User: A phenylalanine in a loop near the target's C-terminus stands out at this site, surrounded by residues from two helices of a 93-residue minibinder. The target is a MoaD/ThiS family protein from unclassified Nitrospirota.

Target sequence: MVTVRLLGNLTAANGERVLEWELKEPTSLGQVLLAHQEEIPDVIRLWKETECMFTVGVRIAAESTVVKDGDMVKVTPHNSQFHAADFPFNISSDV

Starting binder: SLLILKKVRDLLKKKLKEAFPEKGEEALEMADSAYDFTVERKHLFSSASALVNYFQFAMKVMIYAYFDSEEAIEGFEKVFREVVEEVNKELNN

This is the structural model for those sequences.
Amino acid sequence: MVTVRLLGNLTAANGERVLEWELKEPTSLGQVLLAHQEEIPDVIRLWKETECMFTVGVRIAAESTVVKDGDMVKVTPHNSQFHAADFPFNISSDV
Amino acid sequence: SLLILKKVRDLLKKKLKEAFPEKGEEALEMADSAYDFTVERKHLFSSASALVNYFQFAMKVMIYAYFDSEEAIEGFEKVFREVVEEVNKELNN
Repeated sequence: MVTVRLLGNLTAANGERVLEWELKEPTSLGQVLLAHQEEIPDVIRLWKETECMFTVGVRIAAESTVVKDGDMVKVTPHNSQFHAADFPFNISSDV
Repeated sequence: SLLILKKVRDLLKKKLKEAFPEKGEEALEMADSAYDFTVERKHLFSSASALVNYFQFAMKVMIYAYFDSEEAIEGFEKVFREVVEEVNKELNN
């Protein structure tokens, strides 16, 4: 089973925030998401808009990231808890 | 710009290990993951500042997702500010 946890205010079509999907073999995250896309329309939308980030444990995942049995994928929408445009730091070597 | 980003990542890892000894191992791995993620997308950014801010953003998302703690995010922000200040000082001599 791969566990998918939806963070922020993100929910699945059935209202759940935790989904468990069977994997028979290690599979790319993109293929897993598409195989279950009817369950997670908001995740698919955010993914297409590049408005969420996927993580597996302490690593950022991409659509090509292989997930396996026992992995937990967390989906974090960009606009729920963070503002990407609110970065105060400048590197002084910039022209 | 990638040399500057690497300096930021390396100094961040040192400071995170010092500041958060119990959670440092996870934070170090997160820094490497956020660095790799940012480098894979380097063509989207035209300055060292943009790269560094994207790296910070990736780190904040990972910390939120992994620790689910405002305290962890605030601690990271403090350390990250110190990192940027030290890198800027080094660049300006």

How do the two fit together?

Model: The structures here are models, and every verdict on binding is a prediction drawn from them, with nothing measured. That phenylalanine is target Phe89, and binder helices 3 and 4 meet its loop, which includes Phe87 and Ile91. Helix 3 also reaches target strand residues Met53, Lys74 and Thr76, while helix 2 lies along target Val58 to Ile60. The starting binder is the current lead.

User: What does F80L do in helix 4?

Model: It is predicted to impair binding. Binder Phe80 rests against target Phe89, and with leucine the complex cannot be modelled reliably. Leucine keeps the hydrophobic character, so the broad aromatic face may be what matters.

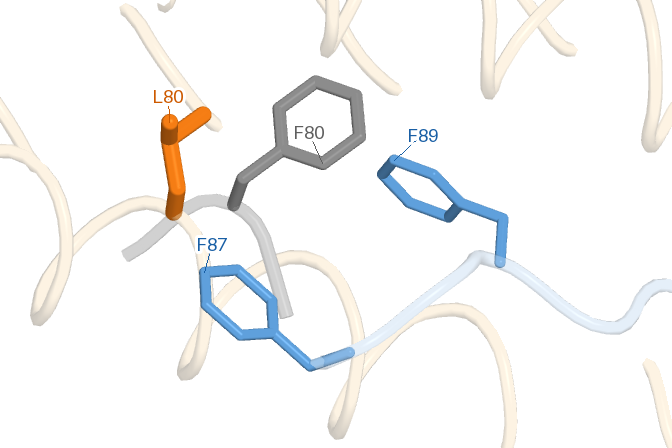
Binder replacement F80L, with the old side chain gray, the new one orange, and target Phe87 and Phe89 blue. The close-ups each come from a single predicted structure, whose polar contacts are dashed; some don't hold up in repeat predictions, and the text doesn't count them.

User: And N88S, further along that helix?

Model: Predicted binding is reduced. Binder Asn88 hydrogen-bonds to the backbone of target Asn90 and Ser92, and to the Ser92 side chain. Serine only grazes target Asn90 and Ile91, probably being too short to bridge the loop. Binder Ala48 also loses target Ile91, and backbone bonds to target Asp94 disappear.

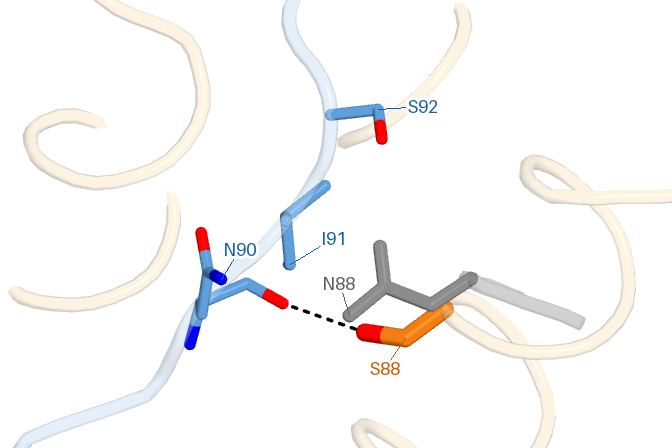
N88S beside target Asn90, Ile91 and Ser92.

User: How does S33W in helix 2 fare?

Model: Predicted binding is about the same, so the current lead stays. Tryptophan keeps serine's contact with target Arg59 and its hydrogen bond to the Ile60 backbone, and adds packing against Ile60. The binder shifts, gaining target Ala61 and Ala62 while helix 2 lets go of Val58, so gains and losses may cancel.

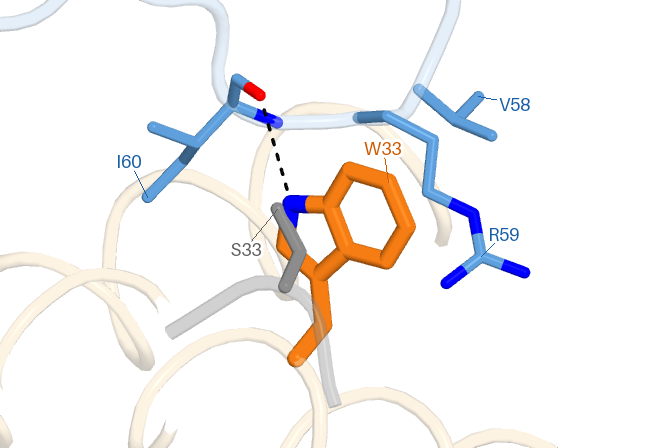
S33W with target Val58, Arg59 and Ile60.

User: What about F57M+A65G, both in helix 3?

Model: This variant is a poorer predicted binder. Binder Phe57 lies among target Met53, His78, Phe82, Ala84 and Phe87, and binder Ala65 bonds through its backbone to target Lys74. The variant has no dependable placement. Losing the ring or loosening the helix with glycine could each be responsible.

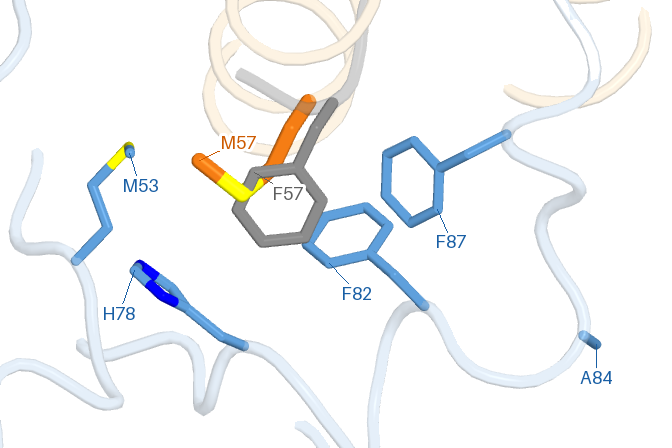
F57M amid target Met53, His78, Phe82, Ala84 and Phe87.

User: And V52A+A65Q in the same helix?

Model: The pair is expected to hurt badly. Binder Val52 touches target Ile91, which alanine would cover less well, while glutamine adds bulk where the binder backbone meets target Lys74. These are only possible causes, since the new arrangement is uncertain and the replacements come together.

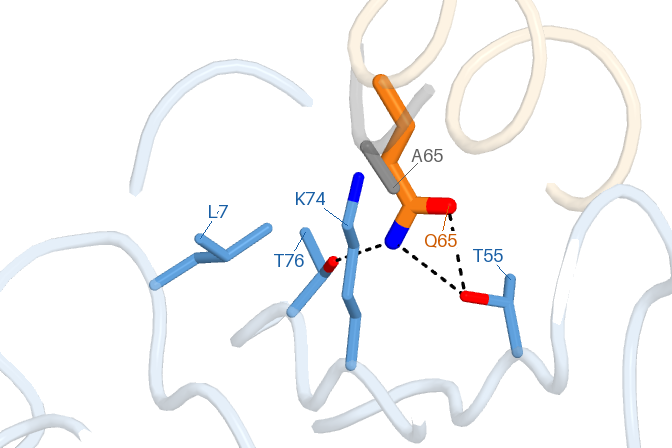
A65Q near target Leu7, Thr55, Lys74 and Thr76.

User: What comes of M30V+R81L?

Model: It underperforms in silico. In the current lead, Met30 in helix 2 contacts target Val58, and Arg81 in helix 4 lies against target Phe89. Both replacements shorten the side chain and might cost packing, but there is no trustworthy model of the new contacts.

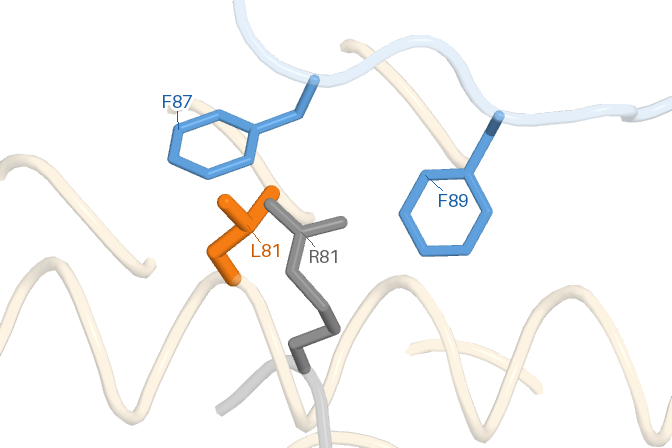
R81L with target Phe87 and Phe89.

User: How about N53V+Q56L in helix 3?

Model: Predicted binding is sharply reduced. Binder Asn53 touches target Phe87 and hydrogen-bonds to the Phe89 backbone, while binder Gln56 leans on Phe89. Valine's side chain cannot make that bond, a plausible cost, though the variant's fit is unresolved and leucine may share the blame.

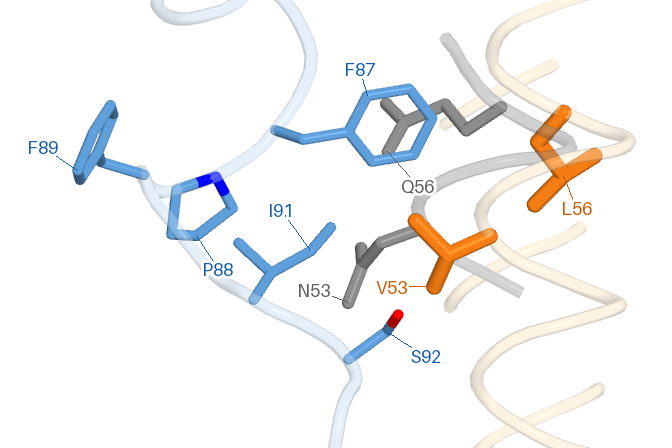
N53V+Q56L alongside target Phe87, Pro88, Phe89, Ile91 and Ser92.

User: What does Q56Y do on its own?

Model: It is predicted to improve binding greatly, and this variant becomes the current lead. Where glutamine meets only target Phe89, tyrosine lies against both Pro88 and Phe89. Aromatic faces suit proline and phenylalanine rings, which likely explains the gain. Nearby, binder Tyr54 picks up target Phe82, and binder Phe57 trades target Met53, His78 and Ala84 for Pro88.

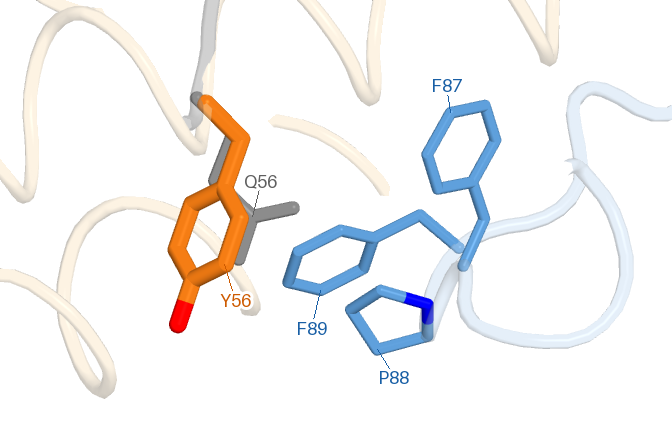
Q56Y beside target Phe87, Pro88 and Phe89.

User: And D68E, in the loop after helix 3?

Model: This is a better predicted binder, and the replacement joins Q56Y in the current lead. Binder Asp68 has no consistent partner on the target, whereas glutamate forms salt bridges with target strand residues Arg5 and Lys74. The charge is the same, so the extra methylene presumably brings the carboxylate within reach.

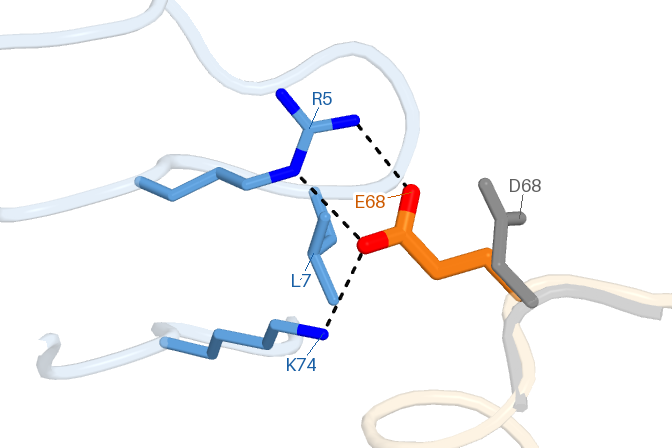
D68E with target Arg5, Leu7 and Lys74.

User: What happens with L28Q+I73V, in helices 2 and 4?

Model: The variant outperforms the current lead in silico, and both replacements carry forward. Neither position keeps a stable contact with the target just before or after this change. Binder Met62 even loses target Val58, and binder Tyr64 loses its bond to the target Gly8 backbone. The contacts do not explain the gain, and neither replacement can be credited alone.

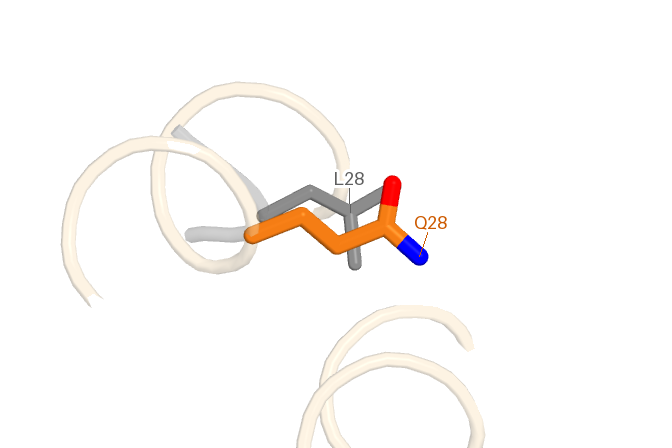
L28Q on the binder, with no target residue near enough to draw.

User: How does S49E in helix 3 compare?

Model: Predicted binding is essentially unchanged, and serine stays. Glutamate preserves the hydrogen bond to the target Ile91 backbone and adds packing against Phe87, Asn90 and Ile91. Binder Leu91 gains target Ser92, but binder Ala48 loses target Ile91. The added contacts apparently bring no net benefit.

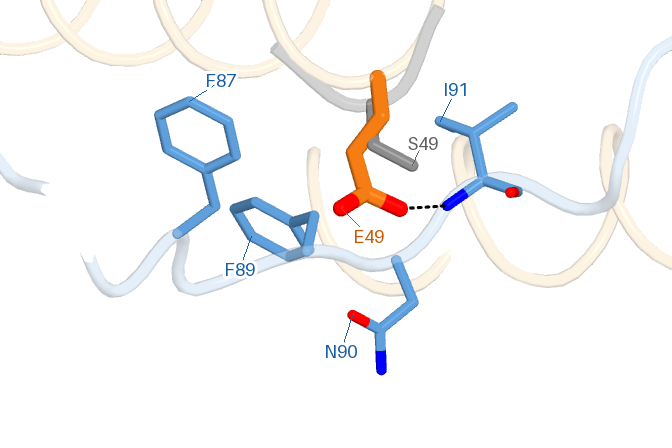
S49E near target Phe87, Phe89, Asn90 and Ile91.

User: What about A65Y?

Model: It is expected to hurt. Tyrosine keeps alanine's backbone bond to target Lys74, settles against Leu7 and Thr76, and bonds to the Gly8 backbone. However, binder Tyr64 loses those same Leu7 and Thr76 contacts, and binder Phe57 loses target Phe82. The new ring seems to displace its neighbour, at a cost that a new salt bridge from binder Glu29 to target Arg59 does not repay.

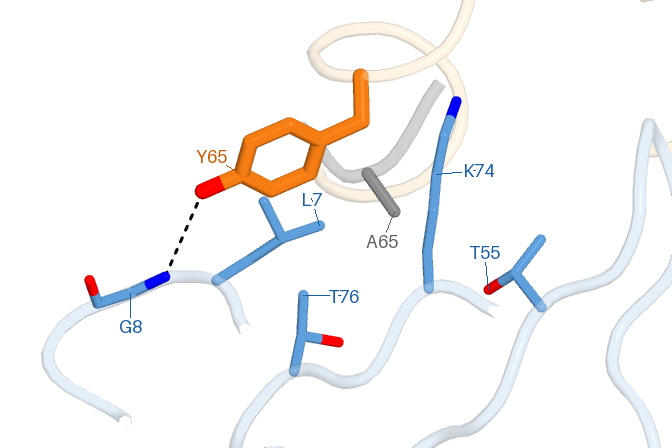
A65Y among target Leu7, Gly8, Thr55, Lys74 and Thr76.

User: And A50E+A58I in helix 3?

Model: The pair roughly ties with the current lead in silico and is not kept. Binder position 50 touches target Phe87 with either side chain. Binder Ile58 sits against target Met53, which alanine only brushes, and binder Phe45 and Asn53 gain target Phe82. Together, the larger residues appear merely tolerated.

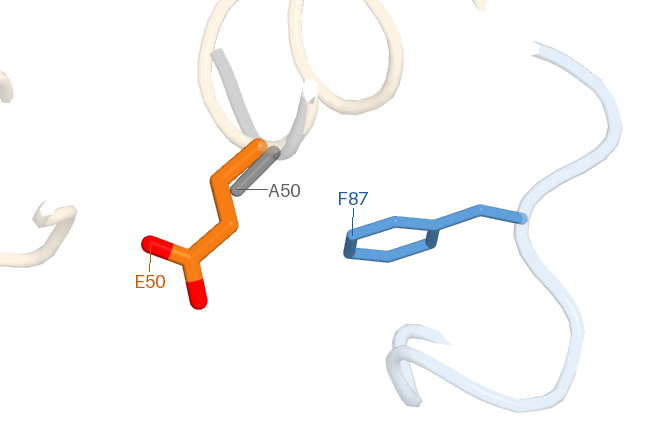
A50E next to target Phe87.

User: What is the result of A65I?

Model: It gives a far poorer predicted binder. The backbone bond to target Lys74 survives, and isoleucine adds contacts with Leu7, Lys74 and Thr76. Binder Tyr64 again loses target Leu7 and Thr76, and binder Val61 also loses Thr76, although helix 2 gains contacts with target Arg59. As with tyrosine, bulk here seems to crowd out neighbours, and branching close to the helix backbone may worsen it.

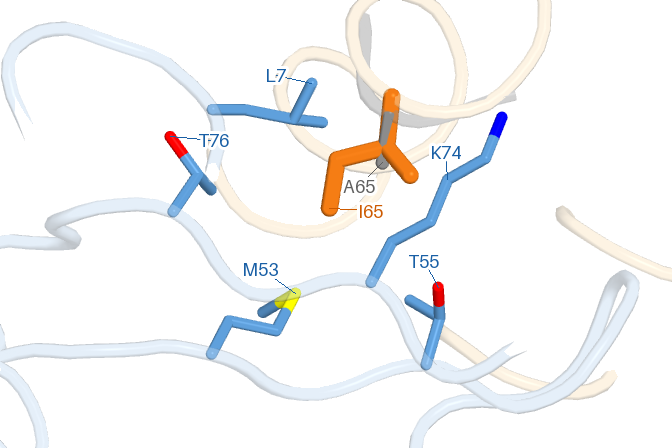
A65I with target Leu7, Met53, Thr55, Lys74 and Thr76.

User: How does E68Q turn out?

Model: It is predicted to impair binding. Binder Glu68 lies against target Arg5 and Leu7 and forms salt bridges with Arg5 and Lys74. Glutamine manages only a hydrogen bond to Lys74, though binder Tyr64 regains its bond to target Gly8. Taken with the aspartate result, this suggests that the position needs both length and negative charge.

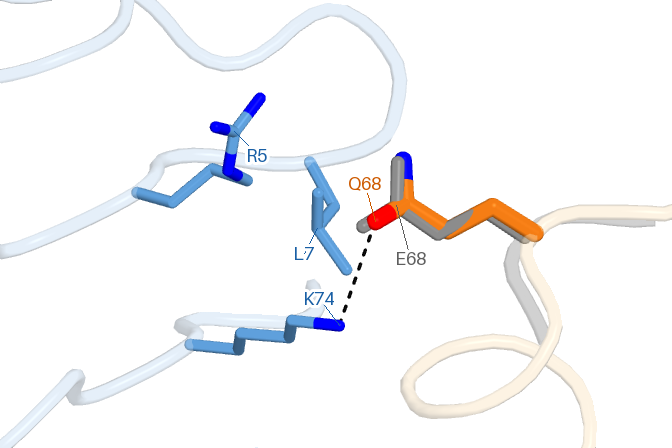
E68Q beside target Arg5, Leu7 and Lys74.

User: And R81M?

Model: Predicted binding holds about level, and arginine remains. Binder Arg81 rests on target Phe89, while methionine hardly reaches it. Neither that contact nor the positive charge therefore seems essential in the current lead.

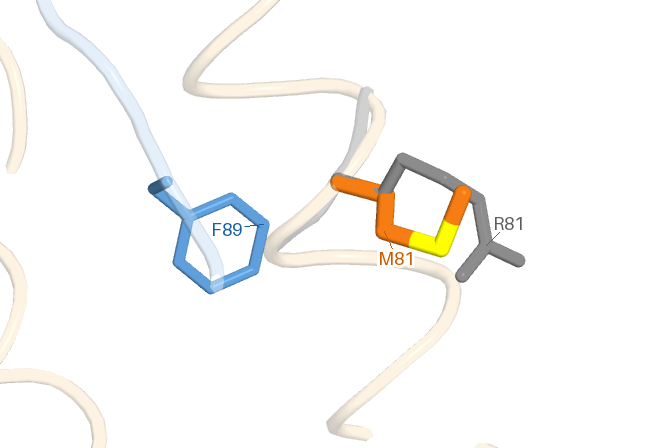
R81M near target Phe89.

User: What does E29Y+V52L do?

Model: This variant underperforms in silico. Binder position 29 in helix 2 touches target Val58 either way, while binder Leu52 adds target Phe89 to valine's Ile91 contact. Helix 3 rearranges its contacts: Tyr54 loses target Phe82 as Lys60 and Val61 gain it, and Phe57 swaps target Pro88 for His78. Binder Asn88 also stops packing against target Ser92. That reshuffling may be the cost, but it cannot be assigned to either replacement.

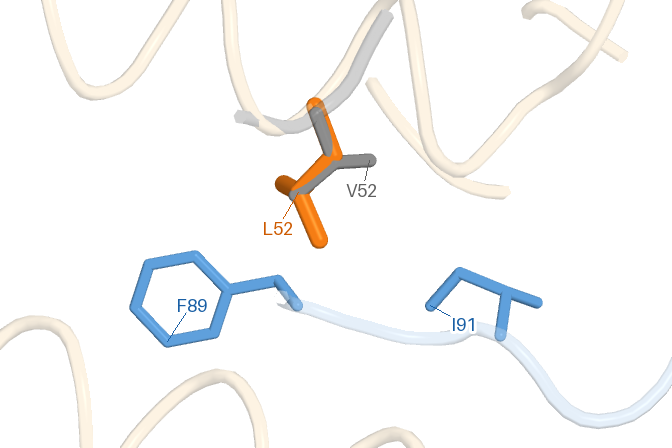
V52L with target Phe89 and Ile91.

User: How about V61F+N88Q?

Model: Predicted binding is reduced. Binder Val61 contacts target Met53 and Thr76, whereas phenylalanine keeps Met53 and exchanges Thr76 for His78 and Phe82. Binder Gln88 still touches target Ile91, but of asparagine's hydrogen bonds it retains only the one to the Ser92 backbone. A weakened network would fit the N88S result, although the larger residue at 61 may also contribute.

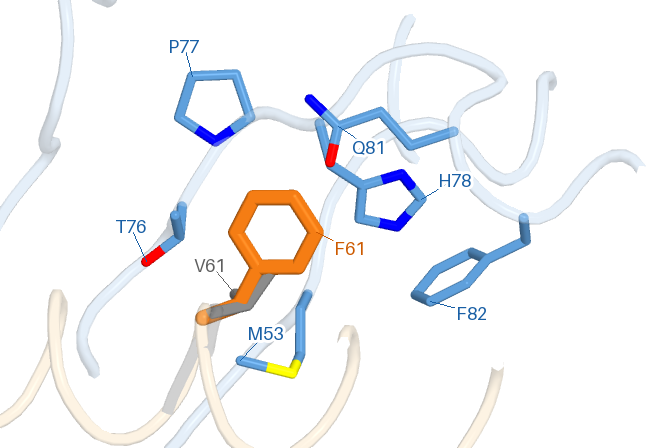
V61F amid target Met53, Thr76, His78 and Phe82.

User: Which design is best overall?

Model: The variant carrying L28Q+Q56Y+D68E+I73V is best. It is a far better predicted binder than the start, and its interface is modelled with confidence.

Its sequence: SLLILKKVRDLLKKKLKEAFPEKGEEAQEMADSAYDFTVERKHLFSSASALVNYFYFAMKVMIYAYFESEEAVEGFEKVFREVVEEVNKELNN

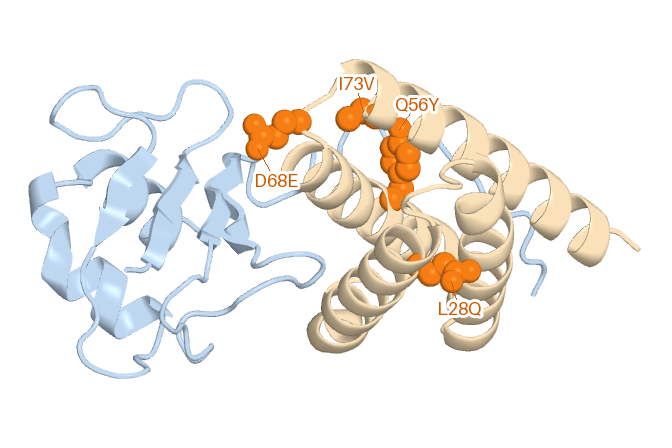
The whole complex, with the target pale blue, the binder pale orange, and the side chains of L28Q+Q56Y+D68E+I73V as orange spheres.

User: What does this target want from a binder?

Model: The predictions favor an aromatic residue, here tyrosine, at binder position 56 against target Pro88 and Phe89, and glutamate at binder position 68 to reach target Arg5 and Lys74. Around the target's Phe89 loop, they favor keeping binder Phe80 for ring packing and Asn88 for hydrogen bonds. Binder Val52, Asn53, Phe57 and Val61 also look worth keeping, as do Gln28 and Val73, though that evidence comes only from paired replacements.

Binder position 65 does best as alanine, which appears to leave Tyr64 room on target Leu7 and Thr76. Positions 33, 49, 50, 58 and 81 accept some change without predicted gain. The changes to avoid are adding bulk at 65, removing the ring at 80, shortening or neutralizing Glu68, and breaking the hydrogen bonds of Asn88.